# Design review: a minibinder for acyl carrier protein

A helical phenylalanine stands out in the binding site on this gammaproteobacterial acyl carrier protein, lying between a stretch of aliphatic side chains and a loop of glycine and asparagine. The binder facing it has 72 residues in three helices. All structures and binding changes here are computed, and none is measured in the lab.

Target sequence: MEKHEIEQVLKNQIRVINHCGDSVEIAGETKLRDILDSVDILQFVFNINKEYGLSFGNNIGDEKYLTTLDKVVSWVHSAINKKAEDDRK

Starting binder: SRLMNQIQEVFEEIKAELPHSRNEKELKREFREIVDGFVDALFEGKATDEVMLKVLNQLESLLAKVRANLIN

Backbone model:
Amino acid sequence: MEKHEIEQVLKNQIRVINHCGDSVEIAGETKLRDILDSVDILQFVFNINKEYGLSFGNNIGDEKYLTTLDKVVSWVHSAINKKAEDDRK
Amino acid sequence: SRLMNQIQEVFEEIKAELPHSRNEKELKREFREIVDGFVDALFEGKATDEVMLKVLNQLESLLAKVRANLIN
Repeated sequence: MEKHEIEQVLKNQIRVINHCGDSVEIAGETKLRDILDSVDILQFVFNINKEYGLSFGNNIGDEKYLTTLDKVVSWVHSAINKKAEDDRK
Repeated sequence: SRLMNQIQEVFEEIKAELPHSRNEKELKREFREIVDGFVDALFEGKATDEVMLKVLNQLESLLAKVRANLIN
């Protein structure tokens, strides 16, 4: 799954959390704490894990990716590709 | 990972049930305080199993309060 496709999914999740429309622009460099409070951030983490069957937030070091949309997209992209690679073995 | 799944379940139950509680504003403030602490721990790389168990216990206690105050 490509990063652009992941980005669109995550943007839509944020829009649902904030109750905003599809026309609201969310830039990749947007700091998540600027648009999401702590309850929203935790909901976002849980939504990601449910969407992709992942464990974002369970490991030390995950926190560095929870700053901007681009970093979360990169983490998800790497985690999905790692999972797909492991499944082929 | 089991602790994170349990936290998710209680968190989502609280979010769904809070708007139906007589003490919504006060219980929502308590909810935000617990979640603020957990998210701070996540951002600091300090969300250990001990921290997650504490958060789970706090959220379970809060859910009980929410349910005790539900509007019939």

At the start, binder helix 1 lies along target Val39, Leu42, Gln43 and Phe46, while helix 2 covers target Ser38, Val39 and Leu42 and reaches Arg33. Each variant is built on the baseline, meaning the best design so far, and compared with it.

## 1. Arg22 to Lys, Arg29 to Lys, Glu60 to Gln

Binder Arg22, in a loop, and Arg29, in helix 2, become Lys, while Glu60 in helix 3 becomes Gln. None has a lasting target contact. The substitutions leave the predicted hold on the target as it was. The new side chains also stay off the interface, which probably explains the tie.

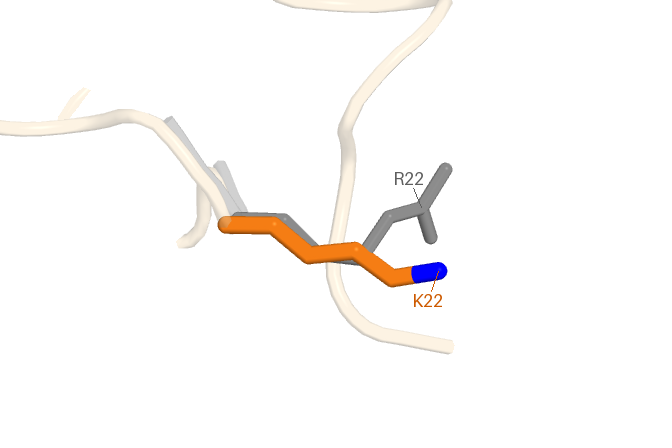
Binder Arg22 to Lys, with the old side chain gray and the new one orange; target residues, blue in close-ups, are too distant to appear. Throughout, dashed lines are the polar contacts of just the one model drawn; the description keeps to bonds found in a majority of the models.

## 2. Gln8 to Asp, Asp36 to Tyr

Binder Gln8, resting on target Phe46, becomes Asp, and binder Asp36, hydrogen-bonded to target Ser38, becomes Tyr. It would seem that the pair leaves predicted affinity far lower. Asp8 adds a salt bridge to target Lys50, but Tyr36 meets Ser38 without the hydrogen bond. The binder shifts, parting its Met4 from target Gly57 and Asn58 and breaking its Asp40 salt bridge to target Arg33. The bulky ring may be responsible, though neither substitution is isolated.

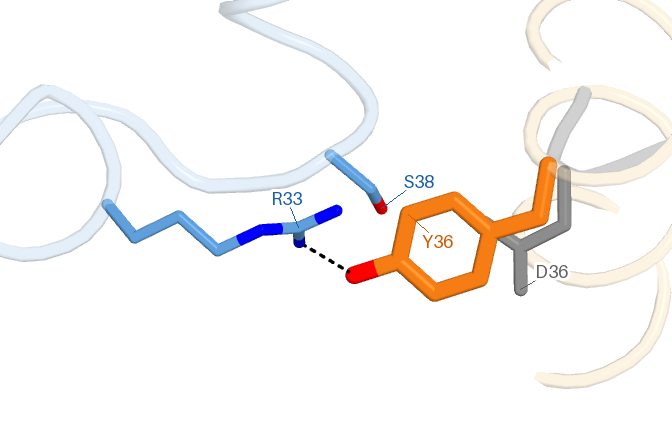
Binder Asp36 to Tyr near target Arg33 and Ser38, with the old binder overlaid on the new pose.

## 3. Arg32 to His, Met52 to Ile

Binder Arg32, which grazes target Val39 from helix 2, becomes His. Met52, on helix 3 and without a steady partner, becomes Ile. Modelled affinity stands about level with the baseline. His32 settles against target Val39 and Ile52 brushes target Asn58, while binder Met4 loses target Gly57. These small changes may offset each other.

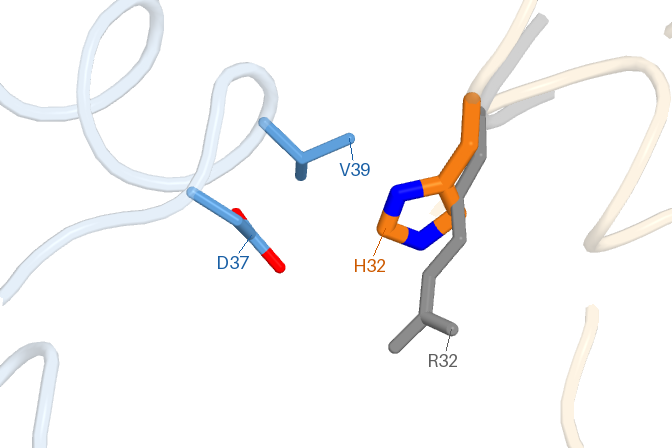
Binder Arg32 to His beside target Asp37 and Val39.

## 4. Arg32 to Ala, Val35 to Lys, Val39 to Ile

On binder helix 2, the peripheral Arg32 becomes Ala, and Val39, which lies against target Ser38, becomes Ile. Binder Val35, nestled among target Ser38, Val39 and Leu42, becomes Lys. Versus the baseline, this variant is predicted to bind far worse. No reliable bound arrangement emerges, so its contacts cannot be read. A long, charged lysine in a snug, largely nonpolar spot is a plausible cause.

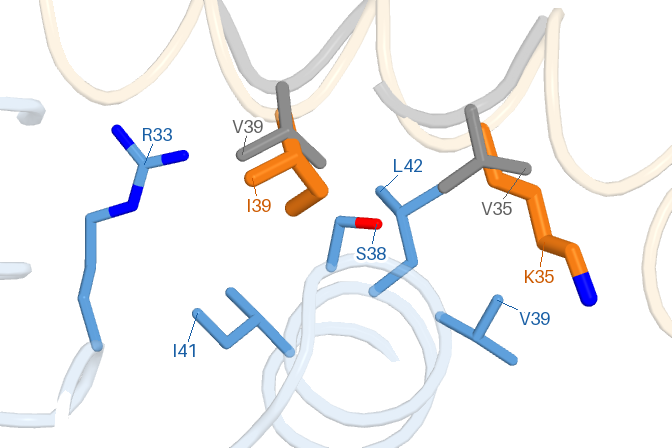
Binder Val39 to Ile and Val35 to Lys, with target Ser38, Val39, Ile41 and Leu42.

## 5. Arg32 to His, Met52 to Glu

Binder Arg32, at the fringe of target Val39, again becomes His, and the unengaged Met52 becomes Glu. The computed hold stays much as it was. His32 rests on target Val39, and Glu52 just reaches target Asn58. Binder Met4 loses target Gly57 and Asn58, and binder Glu12 loses its salt bridge to target Lys50, apparently at little net cost.

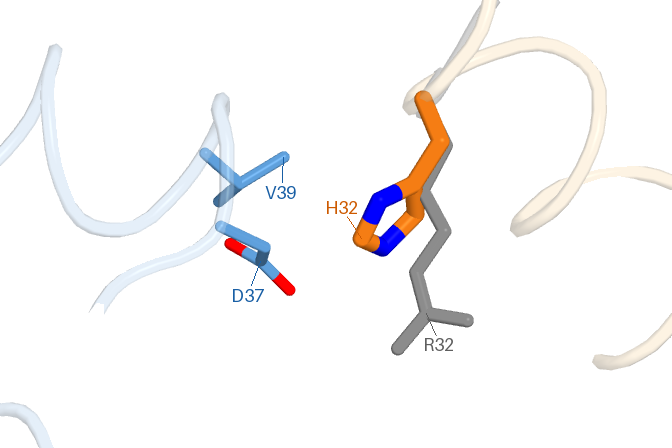
Binder Arg32 to His, shown with target Asp37 and Val39.

## 6. Arg2 to Asn, Met4 to Phe

Binder Arg2, a loop residue clear of the target, becomes Asn. Met4, which meets target Phe46, Gly57 and Asn58 from helix 1, becomes Phe. Predicted affinity appears to come out higher, and both substitutions enter the baseline. Phe4 keeps the methionine's partners and adds target Val45. Since Asn2 makes no steady contact, the likelier cause is the broad ring filling the space between the target's helix and loop.

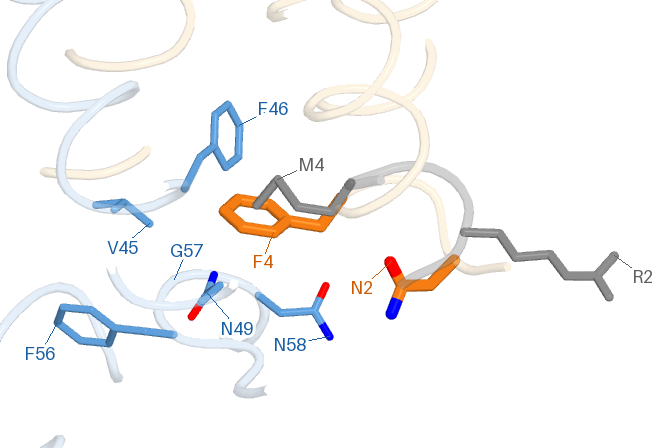
Binder Met4 to Phe and Arg2 to Asn, with target Val45, Phe46, Gly57 and Asn58.

## 7. Gln8 to Met, Phe11 to Asn

Binder Gln8, on target Phe46, becomes Met. Binder Phe11, spanning target Val39, Leu42, Gln43 and Phe46, becomes Asn. Expected affinity stands far below that of the baseline. Met8 adds target Leu42, but Asn11 retains only a faint touch on that leucine. Binder Phe4 also loses target Phe46, and the bridge to target Lys50 opens. A small amide probably cannot cover the nonpolar centre of the site as the ring does.

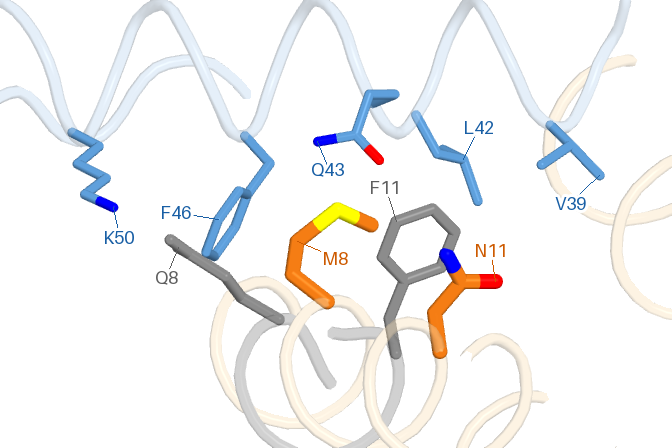
Binder Phe11 to Asn and Gln8 to Met, facing target Val39, Leu42, Gln43 and Phe46.

## 8. Asn2 to His, Phe31 to Trp, Val35 to Gln

The binder's free Asn2 becomes His, and its Phe31, lying on target Val39, becomes Trp. Binder Val35, against target Ser38, Val39 and Leu42, becomes Gln. Versus the baseline, modelled binding is far worse. His2 and Trp31 make no steady contact, Gln35 loses target Ser38, and binder Phe11 loses target Val39. Added bulk and polarity seem to spoil the fit around that valine.

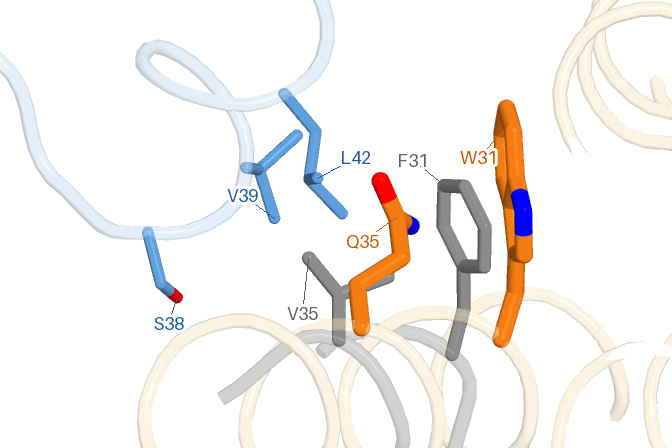
Binder Val35 to Gln and Phe31 to Trp, around target Ser38, Val39 and Leu42.

## 9. Phe31 to Val, Leu42 to Arg

Binder Phe31, on target Val39, becomes Val. The binder's own Leu42, on helix 2 and skimming target Leu42, Gly57 and Glu63, becomes Arg. The pair leaves the predicted hold far looser. Arg42 hydrogen-bonds to the backbone of target Gly57 and Asn59 and forms a salt bridge with Glu63, but Val31 falls short of the target. The polar gains, which carry a cost in shedding water, may not repay the lost aromatic packing.

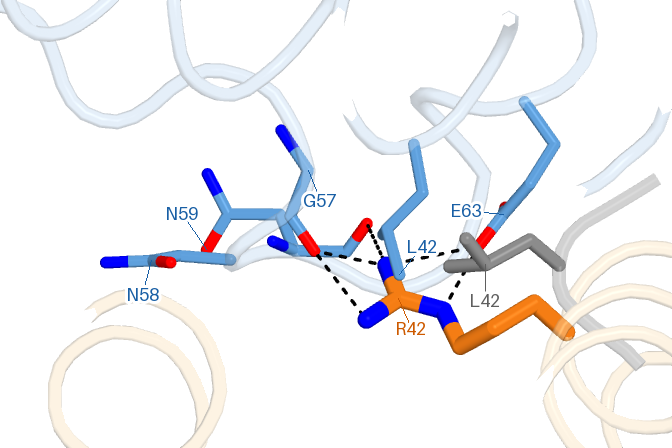
Binder Leu42 to Arg, with target Gly57, Asn59 and Glu63.

## 10. Gln8 to Met, Phe38 to Leu, Phe43 to Met

Binder Gln8, on target Phe46, becomes Met. In helix 2, binder Phe38, on target Leu42, becomes Leu, and binder Phe43, against target Arg33, Ile41 and Leu66, becomes Met. It would seem that these leave computed affinity lower. Leu38 keeps its partner and Met8 joins it there, but Met43 loses target Ile41 and binder Phe11 loses target Phe46. The aliphatic replacements may fill this surface less fully than the rings.

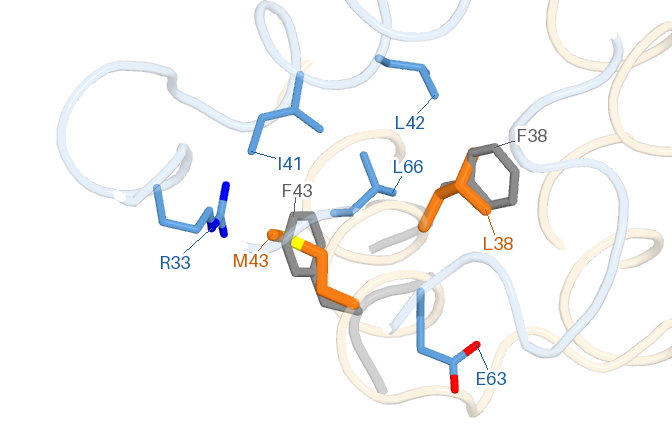
Binder Phe43 to Met and Phe38 to Leu, with target Arg33, Ile41, Leu42 and Leu66.

## 11. Phe38 to Asp, Leu42 to Tyr

Binder Phe38, covering target Leu42, becomes Asp, and the lightly engaged binder Leu42 becomes Tyr. Predicted affinity stands far below the baseline. Tyr42 hydrogen-bonds to the backbone of target Gly57, while Asp38 has no stable contact. Uncovering the target's leucine and placing a charge near it probably outweighs the new bond.

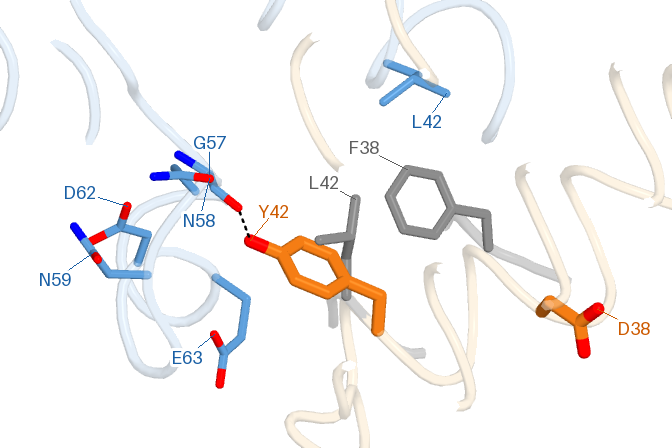
Binder Leu42 to Tyr and Phe38 to Asp, near target Leu42, Gly57 and Glu63.

## 12. Gln8 to Asn, Lys15 to Arg, Leu42 to Ala

Binder Gln8, on target Phe46, becomes Asn, and the marginal binder Leu42 becomes Ala. Lys15 in helix 1, which lies on target Val39 and hydrogen-bonds to target Gln43, becomes Arg. Versus the baseline, the variant is expected to bind about equally well. Asn8 and Arg15 reproduce the old contacts, and Ala42, grazing target Glu63, likely has little to lose. The bridge to target Lys50 and binder Phe43's contact with target Ile41 disappear without evident penalty.

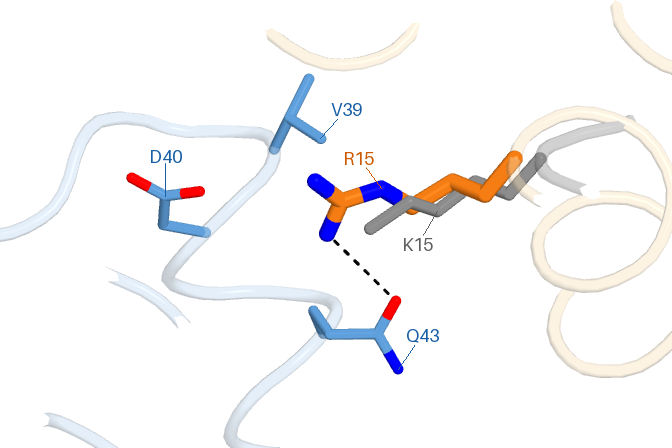
Binder Lys15 to Arg, with target Val39, Asp40 and Gln43.

## 13. Phe11 to Tyr, Phe38 to His

Binder Phe11 and Phe38, which share target Leu42, become Tyr and His respectively. The substitutions leave the modelled hold looser. Tyr11 keeps target Phe46 and hydrogen-bonds to target Gln43, but gives up target Val39 and Leu42. His38 scarcely reaches that leucine. This suggests that the patch prefers nonpolar rings to polar ones.

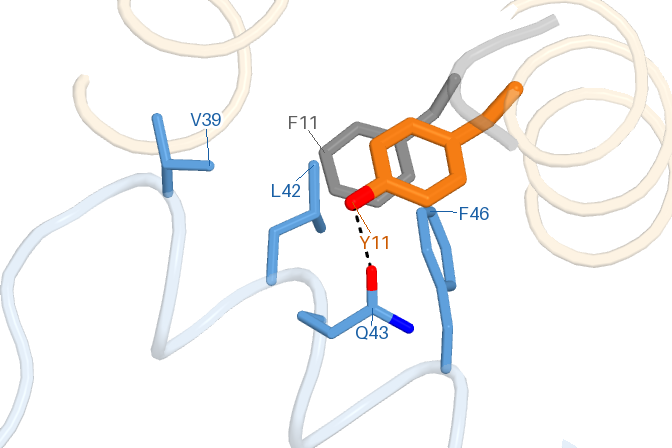
Binder Phe11 to Tyr, among target Val39, Leu42, Gln43 and Phe46.

## 14. Asn5 to Lys, Asp40 to Asn

Binder Asn5, on helix 1 and off the interface, becomes Lys. Binder Asp40, on helix 2 and by now only brushing target Arg33, becomes Asn. The pair appears to leave predicted affinity higher, and both are carried forward. Lys5 has no steady partner and Asn40 still only brushes Arg33, so the contacts do not explain the gain.

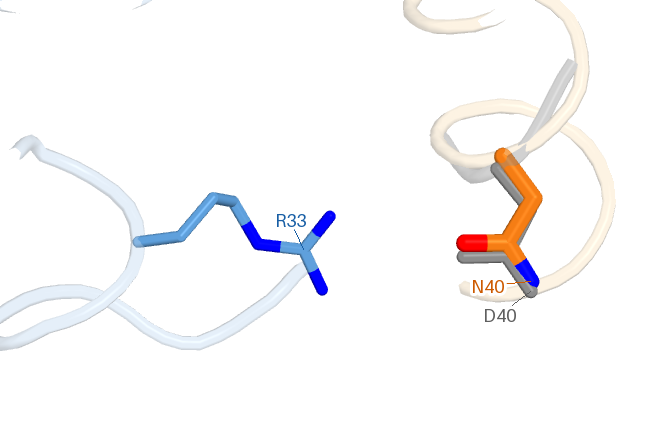
Binder Asp40 to Asn beside target Arg33.

## 15. Asn2 to Ser, Val35 to Phe

Binder Asn2, now grazing target Asn58, becomes Ser. Binder Val35, among target Ser38, Val39 and Leu42, becomes Phe. Computed affinity stands far below the baseline. Ser2 hydrogen-bonds to target Asn58, but Phe35 loses target Ser38, binder Phe11 loses target Leu42, and binder Lys15 loses target Val39. The ring probably crowds its neighbours, consistent with the poor showing of the variants carrying Lys or Gln here, both also larger than Val.

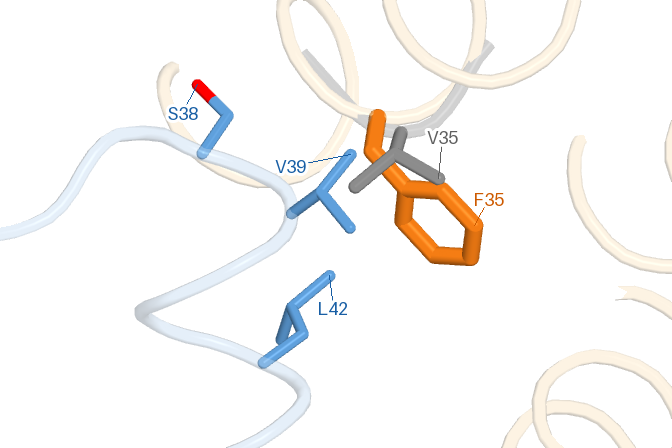
Binder Val35 to Phe, with target Ser38, Val39 and Leu42.

## 16. Arg29 to Lys, Leu42 to Met, Met52 to Arg

Binder Arg29, away from the target, becomes Lys, and the loosely placed binder Leu42 becomes Met. Binder Met52, just reaching target Asn58, becomes Arg. Versus the baseline, this variant is predicted to bind better, and all three substitutions are kept. Arg52 lies against target Asn58, hydrogen-bonding to its side chain and to the backbone of Gly57 and Asn58. Lys29 stays free and Met42 touches only lightly. Arg52 is thus the likeliest contributor, offering reach and hydrogen-bond donors that Ile and Glu lack.

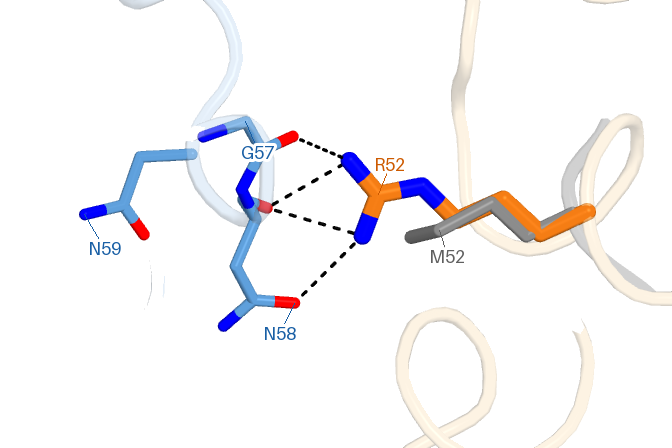
Binder Met52 to Arg, with target Gly57, Asn58 and Asn59.

## 17. Phe4 to Ser, Gln8 to Val

Binder Phe4, against target Val45, Phe46, Gly57 and Asn58, becomes Ser, and binder Gln8, also on Phe46, becomes Val. The pair leaves the expected hold looser. Val8 stays on Phe46, but Ser4 offers only a hydrogen bond to Asn58, and binder Arg52 loses its bond to that residue's backbone. Vacating the space the ring fills is the probable cost.

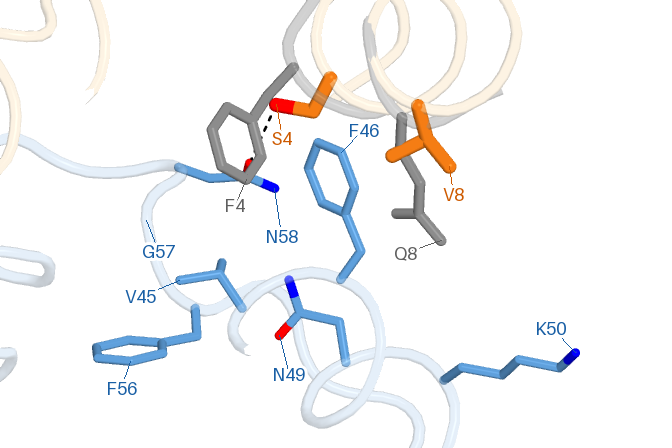
Binder Phe4 to Ser and Gln8 to Val, with target Val45, Phe46, Gly57 and Asn58.

## 18. Ile7 to Leu, Arg32 to Val

Binder Ile7, skimming target Phe46 from helix 1, becomes Leu, and binder Arg32, skimming target Val39, becomes Val. It would seem that predicted affinity stays about where it was. Both replacements keep the same glancing contacts, suggesting tolerant positions on the rim.

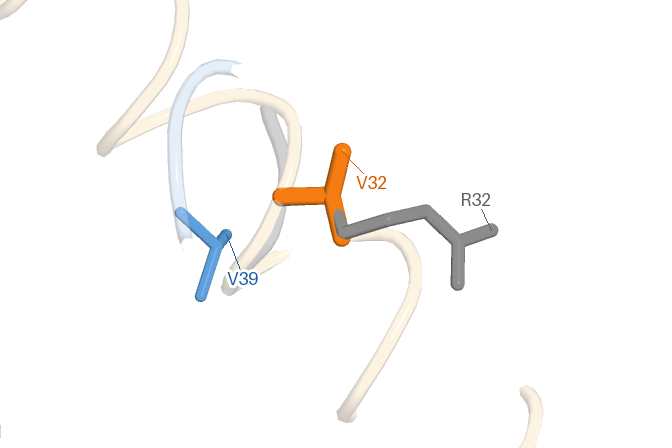
Binder Arg32 to Val beside target Val39.

## 19. Phe31 to Ala, Ala47 to Leu

Binder Phe31, on target Val39, becomes Ala. Binder Ala47, a loop residue just touching target Ile60, becomes Leu. Modelled affinity stands below that of the baseline. Leu47 merely grazes target Gly57 and Ile60. Binder Ala31 and Lys15 both miss target Val39, and binder Arg52 loses its bond to the side chain of target Asn58. As with Trp and Val at position 31, poorer cover of the target's valine is a likely cause.

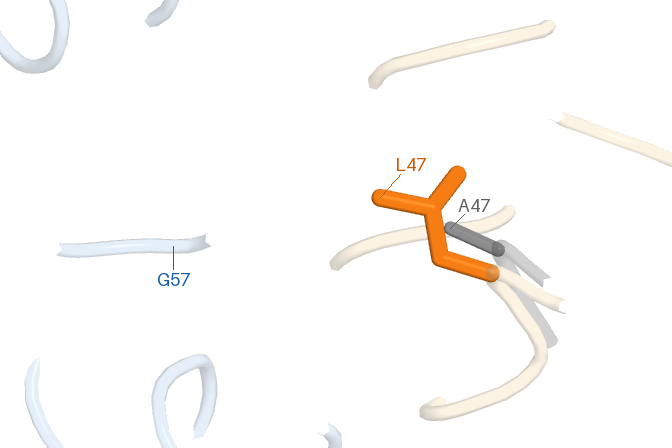
Binder Ala47 to Leu near target Gly57.

## The resulting design

The best design is variant 16, predicted to bind far better than the start. It carries Arg2 to Asn, Met4 to Phe, Asn5 to Lys, Arg29 to Lys, Asp40 to Asn, Leu42 to Met and Met52 to Arg.

Final binder: SNLFKQIQEVFEEIKAELPHSRNEKELKKEFREIVDGFVNAMFEGKATDEVRLKVLNQLESLLAKVRANLIN

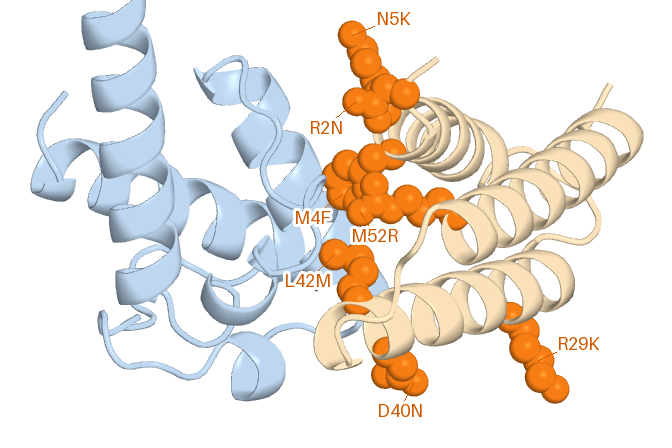
The whole final complex, with the target pale blue, the binder pale orange and side chains that differ from the start as orange spheres.

## What this target wants

Every variant combines substitutions, so preferences at single positions are inferences. The predictions favor close nonpolar cover of target Val39, Leu42, Val45 and Phe46, supplied by binder phenylalanines at 4, 11, 31 and 38 and a compact valine at 35. Binder Phe43 extends that cover to target Ile41 and Leu66.

Around this core, they favor Arg at binder position 52 to bond with the target's Gly57 and Asn58, Lys or Arg at 15 for target Gln43, and probably Asp at 36 for target Ser38. Binder positions 7, 22, 29, 32 and 60 appear to allow some change, and the salt bridge to target Lys50 seems dispensable.

The predictions argue against larger side chains at binder position 35, polar ones at 4, 11 or 38, and replacing Phe31. Above all, they disfavor giving up core packing in exchange for new hydrogen bonds or salt bridges.